A nanobody against the helical face of a cyanobacterial HEPN domain

A protein surface built mostly of helices poses a problem of fit. Its aromatic and aliphatic side chains lie among serines, glutamines and charged groups, so a partner must cover the greasy parts while replacing the hydrogen bonds that the polar parts would otherwise make with water. The target here, a HEPN domain-containing protein from Cyanophyceae, presents such a surface, and the binder is a nanobody.

Target sequence: MSSEIIDRIQKACDSLRAAQLLLGEGLPDFAMSRAYYTMFYVAEAFLISRDFRFSSHSATISAFGREFIKPKELPVEFHQFLLQAFQSRAIGDYGACGSIEIEEAQIHIERAQKFIDLANNYFQVEPDPDK

Starting nanobody: QVKLQESGGGLVQPGGSLRLSCASSVPVKDLAAVGWYRQAPGKQRELVAGISSLGITYYADSVKGRFTISRDDAKNTVFLQMNSLTTEDTAVYYCNAMEGEDDDLYDYWGQGTQVTVSS

Co-folded model of the target and the binder:
Amino acid sequence: MSSEIIDRIQKACDSLRAAQLLLGEGLPDFAMSRAYYTMFYVAEAFLISRDFRFSSHSATISAFGREFIKPKELPVEFHQFLLQAFQSRAIGDYGACGSIEIEEAQIHIERAQKFIDLANNYFQVEPDPDK
Amino acid sequence: QVKLQESGGGLVQPGGSLRLSCASSVPVKDLAAVGWYRQAPGKQRELVAGISSLGITYYADSVKGRFTISRDDAKNTVFLQMNSLTTEDTAVYYCNAMEGEDDDLYDYWGQGTQVTVSS
């Protein structure tokens, strides 16, 4: 397994830990952003395993769907989770009055954990060192 | 640059239907996803429905079974068919697409279209 894949999975684990801490501090908008990046880094790890790399978030998300979801190699729900997090992050990052509810951020954190579990199973990687 | 323009809002009675349109200046199939959002007075903007470049759809629980998102790639347009409307659906509806690189994410929002459900 390449060091790039390991690096992306570690970034995902760090982002998930950050999301959980931020939610616990009553900062659901920031927690939502970190939950999105957890899923995004896992998607990058999958794409790197097939020698795909993109600079664009949109290109990365589209390629994850095309390479892994369309051929049914991974469950479609993971693409839906990633897309929903991507779009909900827009509310938190740009909303003049928009803020993410704590309950919504919690849902996305739970989904981000499922992405970590998916990657660990697929790549046979050890769980976050803090566990 | 992506420009989005919503249309199709208006006043409708409870139980009625409306169809919203989001016209895109670029091919919709080249956008990773297009989302419909809504914001009622005094409430937070919420994601209502989305459709991916692959045609994968997702819906908020509050609209599931009543709303349908679709796209017409030839018209560069995404639609939101809204059926069985209730007063709880009254809001400004926004279309959104998102692009960016690495640490820089940029939204493209339409101007919004008002939907009012009342007797």

Residues are numbered sequentially along each chain, without an antibody numbering scheme. All structures and effects described here come from computation, and none has been measured in the laboratory. Each variant is made from the best design so far, called the template, and is compared with it. Swaps are always in the binder.

At the outset, the binder's CDR2 lies against target residues from G65 to Q87. CDR1 touches the target's S58, CDR3 runs past its S55, H57, F86 and A90, and framework side chains rest on its Q87 and I91.

The first variant is Y58V in CDR2, where the tyrosine packs on the target's L83, Q84 and Q87 and hydrogen-bonds to Q87. The modelled interface improves, and this variant becomes the template. The valine rests on the target's Q80 and Q84, while binder A33 and the backbone of V34 now engage Q87. Contacts between CDR3 and the target's Y94 are lost. The smaller side chain may let the binder settle differently around Q87, compensating for the tyrosine's hydrogen bond.

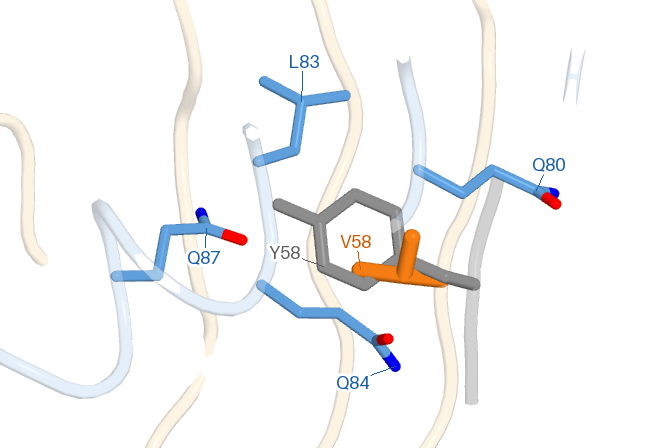
Y58V beside target Q80, L83, Q84 and Q87, with the old side chain in gray, the new one in orange and target residues in blue. Throughout, dashed lines are the polar contacts of just the one model drawn; only those that persist from model to model count as bonds in the text.

L31F in CDR1 comes together with L54F in CDR2. L31 only grazes the target's S58, and L54 lies on its G65 and R66. Predicted affinity rises sharply, and both swaps enter the template. F31 remains marginal, but F54 extends its reach to the target's K70 and H79. Binder A32 gains packing on H57 and F86, and S52 a hydrogen bond to H79, although A33 and V34 release Q87. A flat ring suits the exposed helix surface at a glycine, so F54 is the likelier contributor, though the swaps are not tested separately.

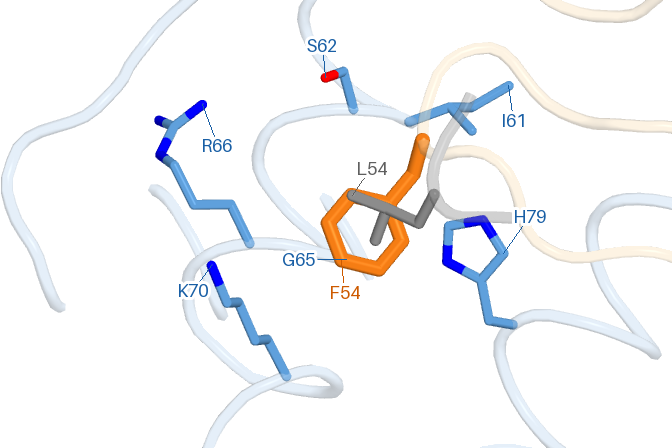
L54F among target I61, S62, G65, R66, K70 and H79.

G100L alters a CDR3 glycine whose backbone hydrogen-bonds to the backbone of the target's H57. The predicted effect is strongly negative, and the template stays. The variant has no reliably modelled binding position. Main chains must approach closely to make such a bond, so leucine probably lacks room, or cannot adopt the glycine's conformation.

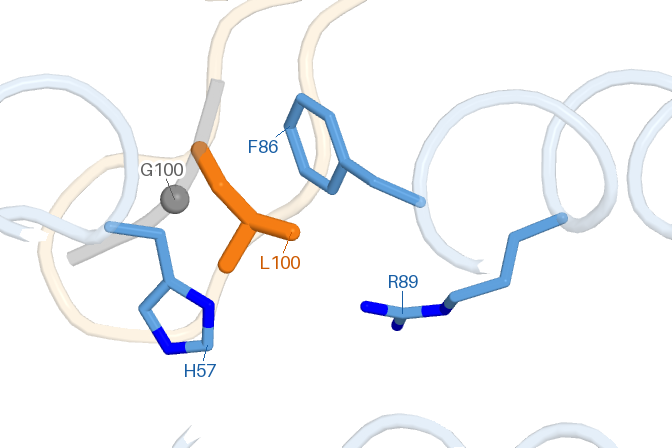
G100L near target H57, F86 and R89.

E99H and E101L change the glutamates flanking that glycine. E99 hydrogen-bonds to the target's S56 and the backbone of S58, and E101 to its S55. Predicted binding is much weaker, and the pair is dropped. H99 finds no lasting contact, while L101 lies against S55 and S56 without hydrogen-bonding. Serine hydroxyls are natural partners for carboxylates, and the loss of those pairings plausibly explains the result.

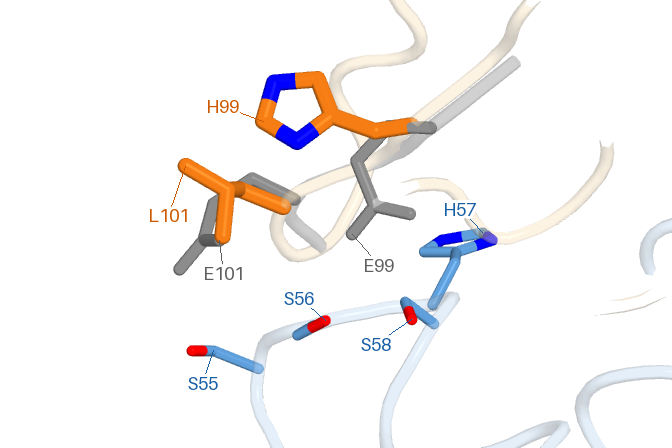
E99H and E101L beside target S55, S56, H57 and S58.

The next variant combines A32M in CDR1 with V58I in CDR2. The alanine sits against the target's H57, S58 and F86, and the valine against its Q80, L83 and Q84. The modelled interface deteriorates markedly, so neither is kept. M32 reaches further, to the target's Y36 and I61, yet I58 loses Q80, and binder T57 and E101 lose their hydrogen bonds. Added bulk at either position may hold the rest of the binder away from its partners.

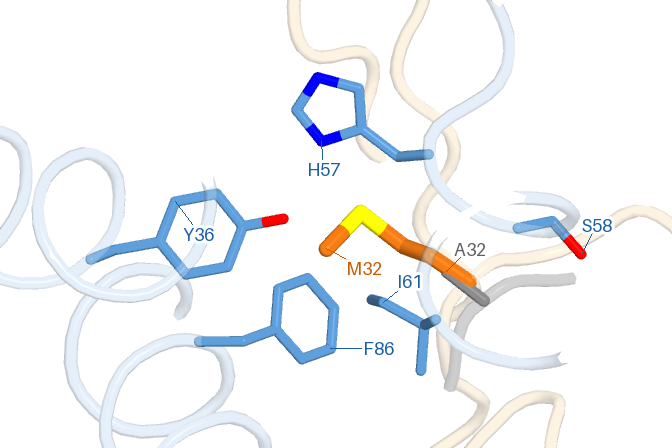
A32M among target Y36, H57, S58, I61 and F86.

D30T in CDR1 is paired with F54I. D30 makes only glancing contact with the target's S58, whereas F54 covers its G65, R66, K70 and H79. Predicted affinity falls steeply, leaving the template as it was. The backbone of T30 hydrogen-bonds to S58, but I54 no longer touches R66, and neighbouring S53 loses its bonds to the target backbone at S58 and S62. The result is consistent with a preference for a ring at binder position 54, although a cost from T30 cannot be excluded.

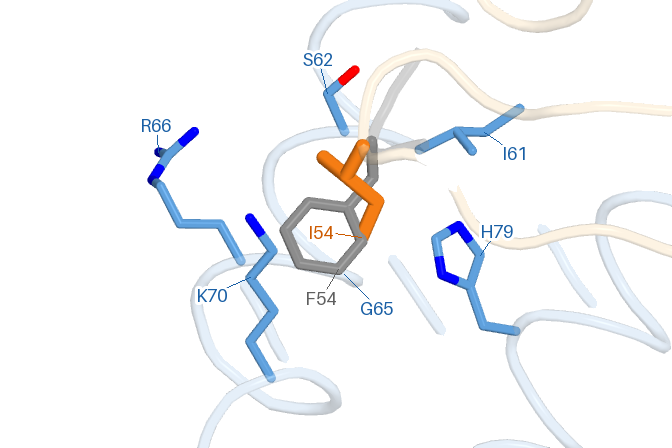
F54I with target I61, S62, G65, R66, K70 and H79.

E99I and D103R both lie in CDR3. E99 hydrogen-bonds to the target's S56 and S58, and the backbone of D103 to the target's Y37. Together they are predicted to destabilize the complex severely, and they are set aside. I99 hardly meets S58, and R103 merely brushes the target's Y37, Y41 and H57. Isoleucine has no polar group to offer the serines, and arginine may be too long for its place, so either could be responsible.

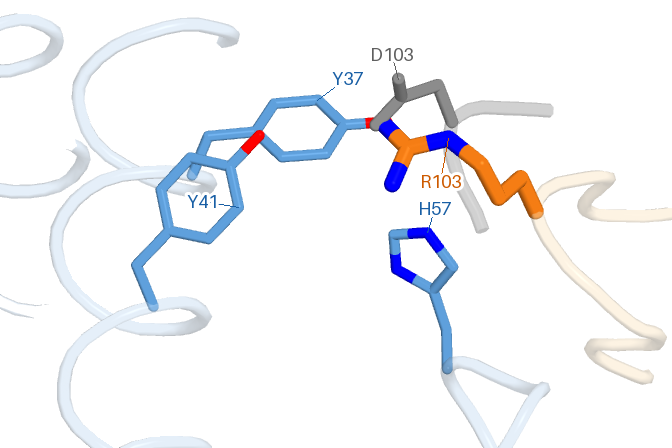
D103R near target Y37, Y41 and H57.

G50S in CDR2 accompanies M98T in CDR3. G50 sits at the edge of contact with the target's L83 and Q87, while M98 spans its F86, Q87 and A90. Predicted binding weakens greatly, and the template is retained. S50 gains a hydrogen bond to Q87, but T98 reaches only F86, and the binder's framework Y37 stops packing on Q87. The short, polar threonine probably leaves a hydrophobic patch poorly covered, and the serine may crowd the glutamine it bonds to.

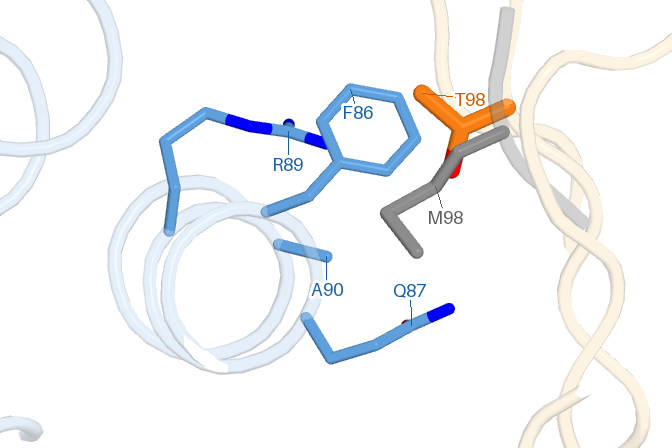
M98T beside target F86, Q87, R89 and A90.

I56G in CDR2 is tried with D103N in CDR3. I56 packs on the target's V76, H79 and Q80, and D103 bonds through its backbone to the target's Y37. The predicted effect is positive, and both swaps are carried forward. N103 keeps the backbone bond and adds a hydrogen bond to the target's Y41. G56 gives up nearly all the isoleucine's packing, and binder T57 loses its bond to Q80, but F54 now also reaches I69. The gain may come from the amide's new bond, from a more pliable CDR2, or from both.

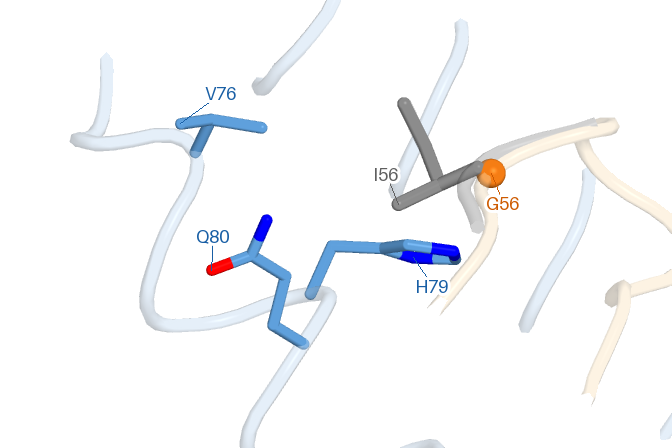
I56G near target V76, H79 and Q80.

S53Q and N103I follow. S53, in CDR2, hydrogen-bonds to the target backbone at S58 and S62, and N103 to the target's Y37 and Y41. Predicted affinity drops a long way, and the swaps are discarded. No dependable arrangement of the complex emerges. Glutamine may be too long for a spot where serine reaches the main chain, and isoleucine has no side-chain hydrogen bond to offer Y41.

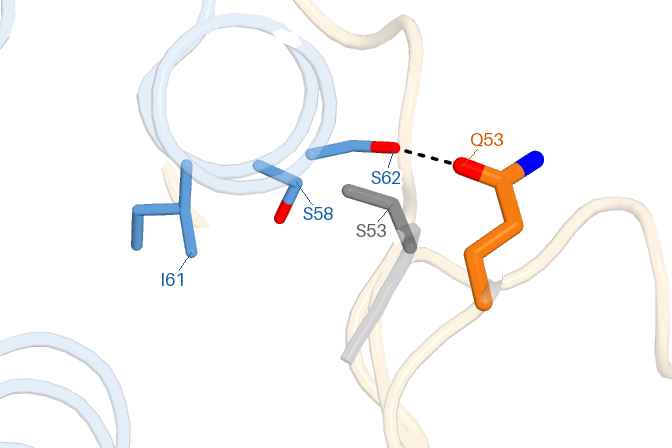
S53Q beside target S58, I61 and S62.

D30Y and A32I are both in CDR1. In the present template the backbone of D30 bonds to the target's S58, and A32 nestles against its H57, S58 and F86. The modelled interface deteriorates badly, and the template stands. The binder's placement is too uncertain for contacts to be read. As with A32M, a larger residue at position 32 may not fit, though the tyrosine could also interfere.

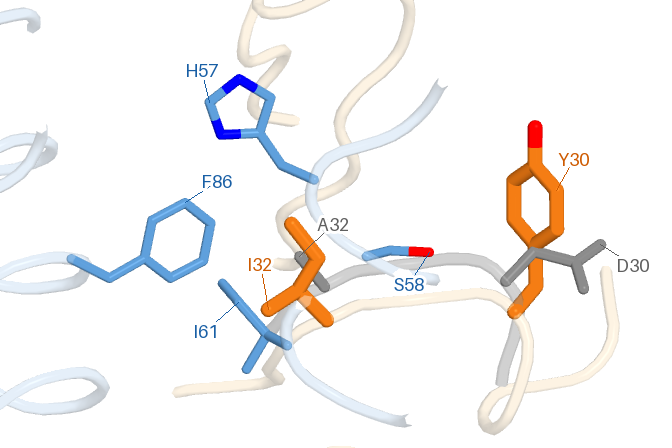
D30Y and A32I with target H57, S58, I61 and F86.

F31W in CDR1 is combined with G50N in CDR2. Both original residues touch the target only lightly, F31 at S58 and G50 at L83 and Q87. The pair is predicted to destabilize the complex greatly and is not adopted. The model cannot place the binder with confidence. The sparse original contacts explain little, but G50S also belongs to a much poorer variant, which hints that space beside Q87 is limited.

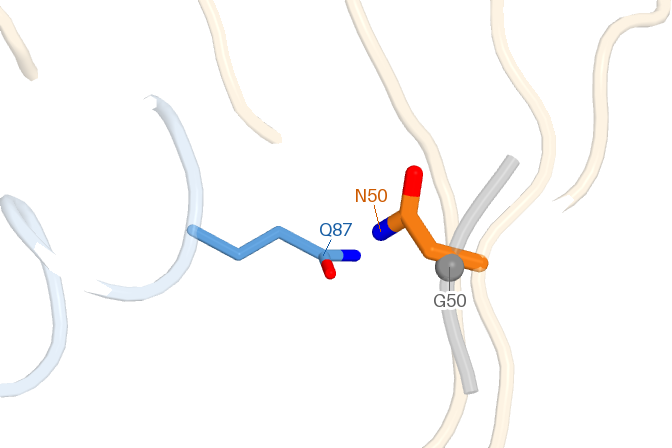
G50N next to target Q87.

S52T in CDR2 comes with E99R in CDR3. S52 hydrogen-bonds to the target's H79 and packs on L83, while E99 now bonds to both the side chain and backbone of the target's S58. Predicted binding is far weaker, so the template is unchanged. Here too the bound position is unresolved. Arginine cannot accept hydrogen bonds as glutamate does, which fits the other losses at position 99, but threonine's extra methyl group may also crowd its neighbours.

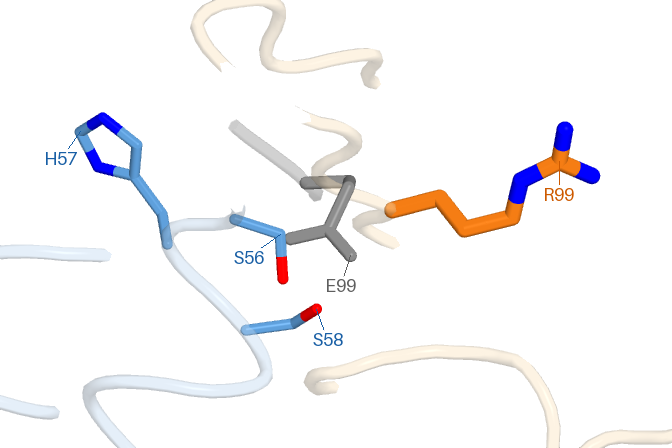
E99R near target S56, H57 and S58.

D30E lengthens the CDR1 aspartate whose backbone bonds to the target's S58. Predicted affinity is essentially unchanged, and the template keeps aspartate. E30 only skims S58. The charge is preserved and the side chain has little to do with the target, which probably explains why the extra methylene matters so little.

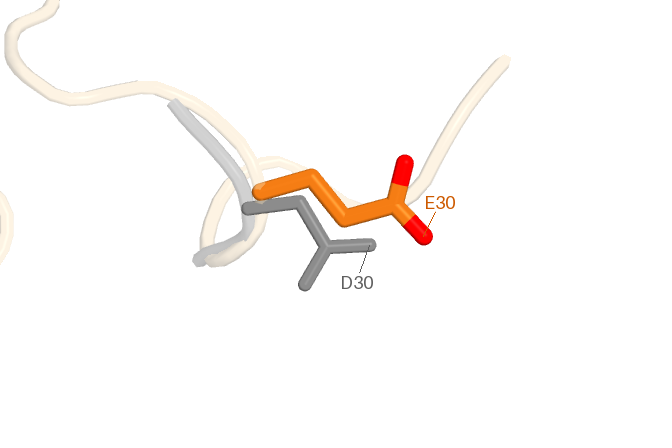
D30E, with no target residue close enough to be drawn.

G100L is tried again, now with E101S. The glycine pairs backbone to backbone with the target's H57, and E101 rests on its S55. The predicted effect is heavily negative, and neither swap is retained. No credible docking results. Since G100L alone behaves the same way in an earlier template, the leucine is probably sufficient cause, and little can be concluded about S101.

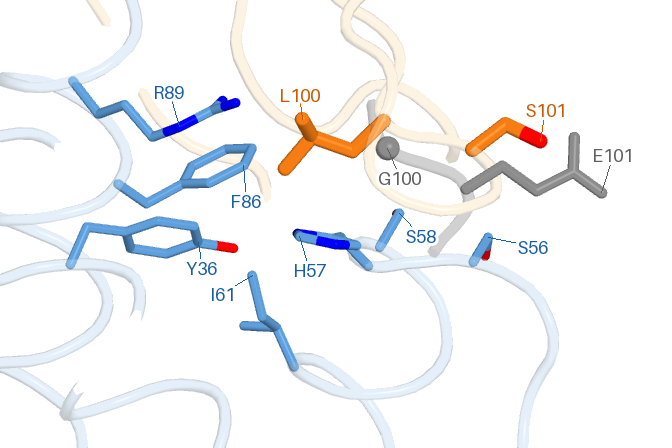
G100L and E101S with target Y36, S56, H57, S58, I61, F86 and R89.

V58A is joined with G100S. V58 packs on the target's Q80, L83 and Q84, and G100 makes its main-chain bond to H57. Predicted affinity falls substantially, and the template holds. A58 loses L83. S100 hydrogen-bonds to the target backbone at H57 and S58, but binder A32 leaves H57 and the backbone of A49 loses its bond to Q87. Even a small side chain at position 100 may shift the binder, although the thinner packing at position 58 could share the blame.

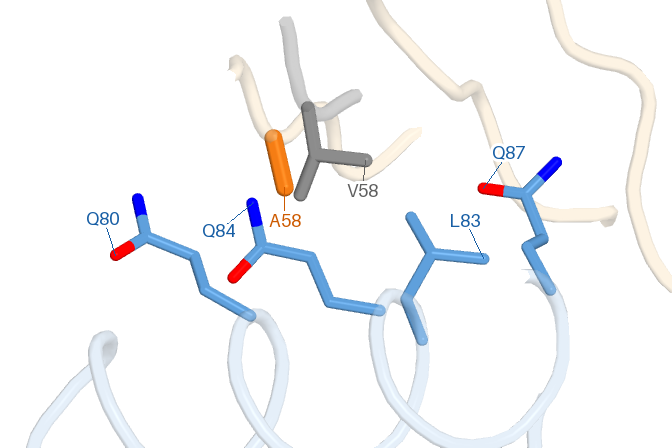
V58A beside target Q80, L83, Q84 and Q87.

The best design overall carries L31F, L54F, I56G, Y58V and D103N. Its predicted binding is far stronger than that of the starting nanobody, and its interface is modelled with confidence.

Final nanobody: QVKLQESGGGLVQPGGSLRLSCASSVPVKDFAAVGWYRQAPGKQRELVAGISSFGGTVYADSVKGRFTISRDDAKNTVFLQMNSLTTEDTAVYYCNAMEGEDNDLYDYWGQGTQVTVSS

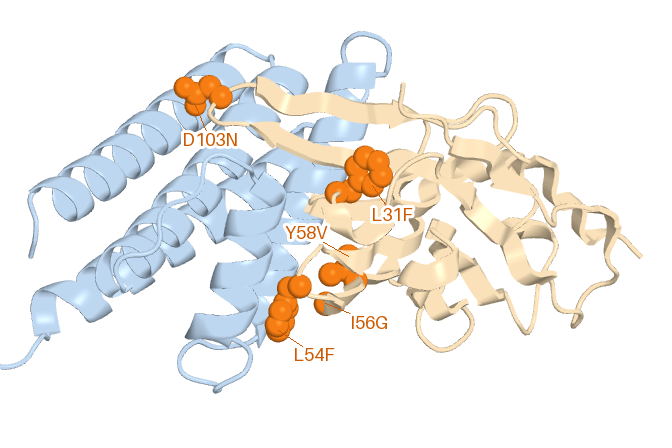
The final complex, with the target in pale blue, the binder in pale orange and the side chains that differ from the start as orange spheres.

Against this target, the predictions favor hydrophobic side chains of well-matched size along the helices. In the binder, these are phenylalanine at 54 over the target's G65, R66, I69, K70 and H79, valine at 58 on Q80, L83 and Q84, and methionine at 98 across F86, Q87 and A90. Binder Y37, L47, L105 and W109 add packing and D107 forms a salt bridge with the target's R89, though none of these is varied.

The favored polar partners are binder S52 for the target's H79, S53 and E99 for the region around its S58, and N103 for its Y37 and Y41. Where the chains come close, the predictions favor small binder residues: glycine at 100 most clearly, and probably alanine at 32 and glycine at 50. Glycine also serves at 56, and position 30 accepts either acidic residue. Because most swaps come in pairs, many of these assignments remain inferences. Taken together, the modelled results argue against adding bulk at the close approaches, replacing hydrogen-bonding side chains with greasy or positively charged ones, and trimming the side chains that cover the target's hydrophobic patches at G65 and F86.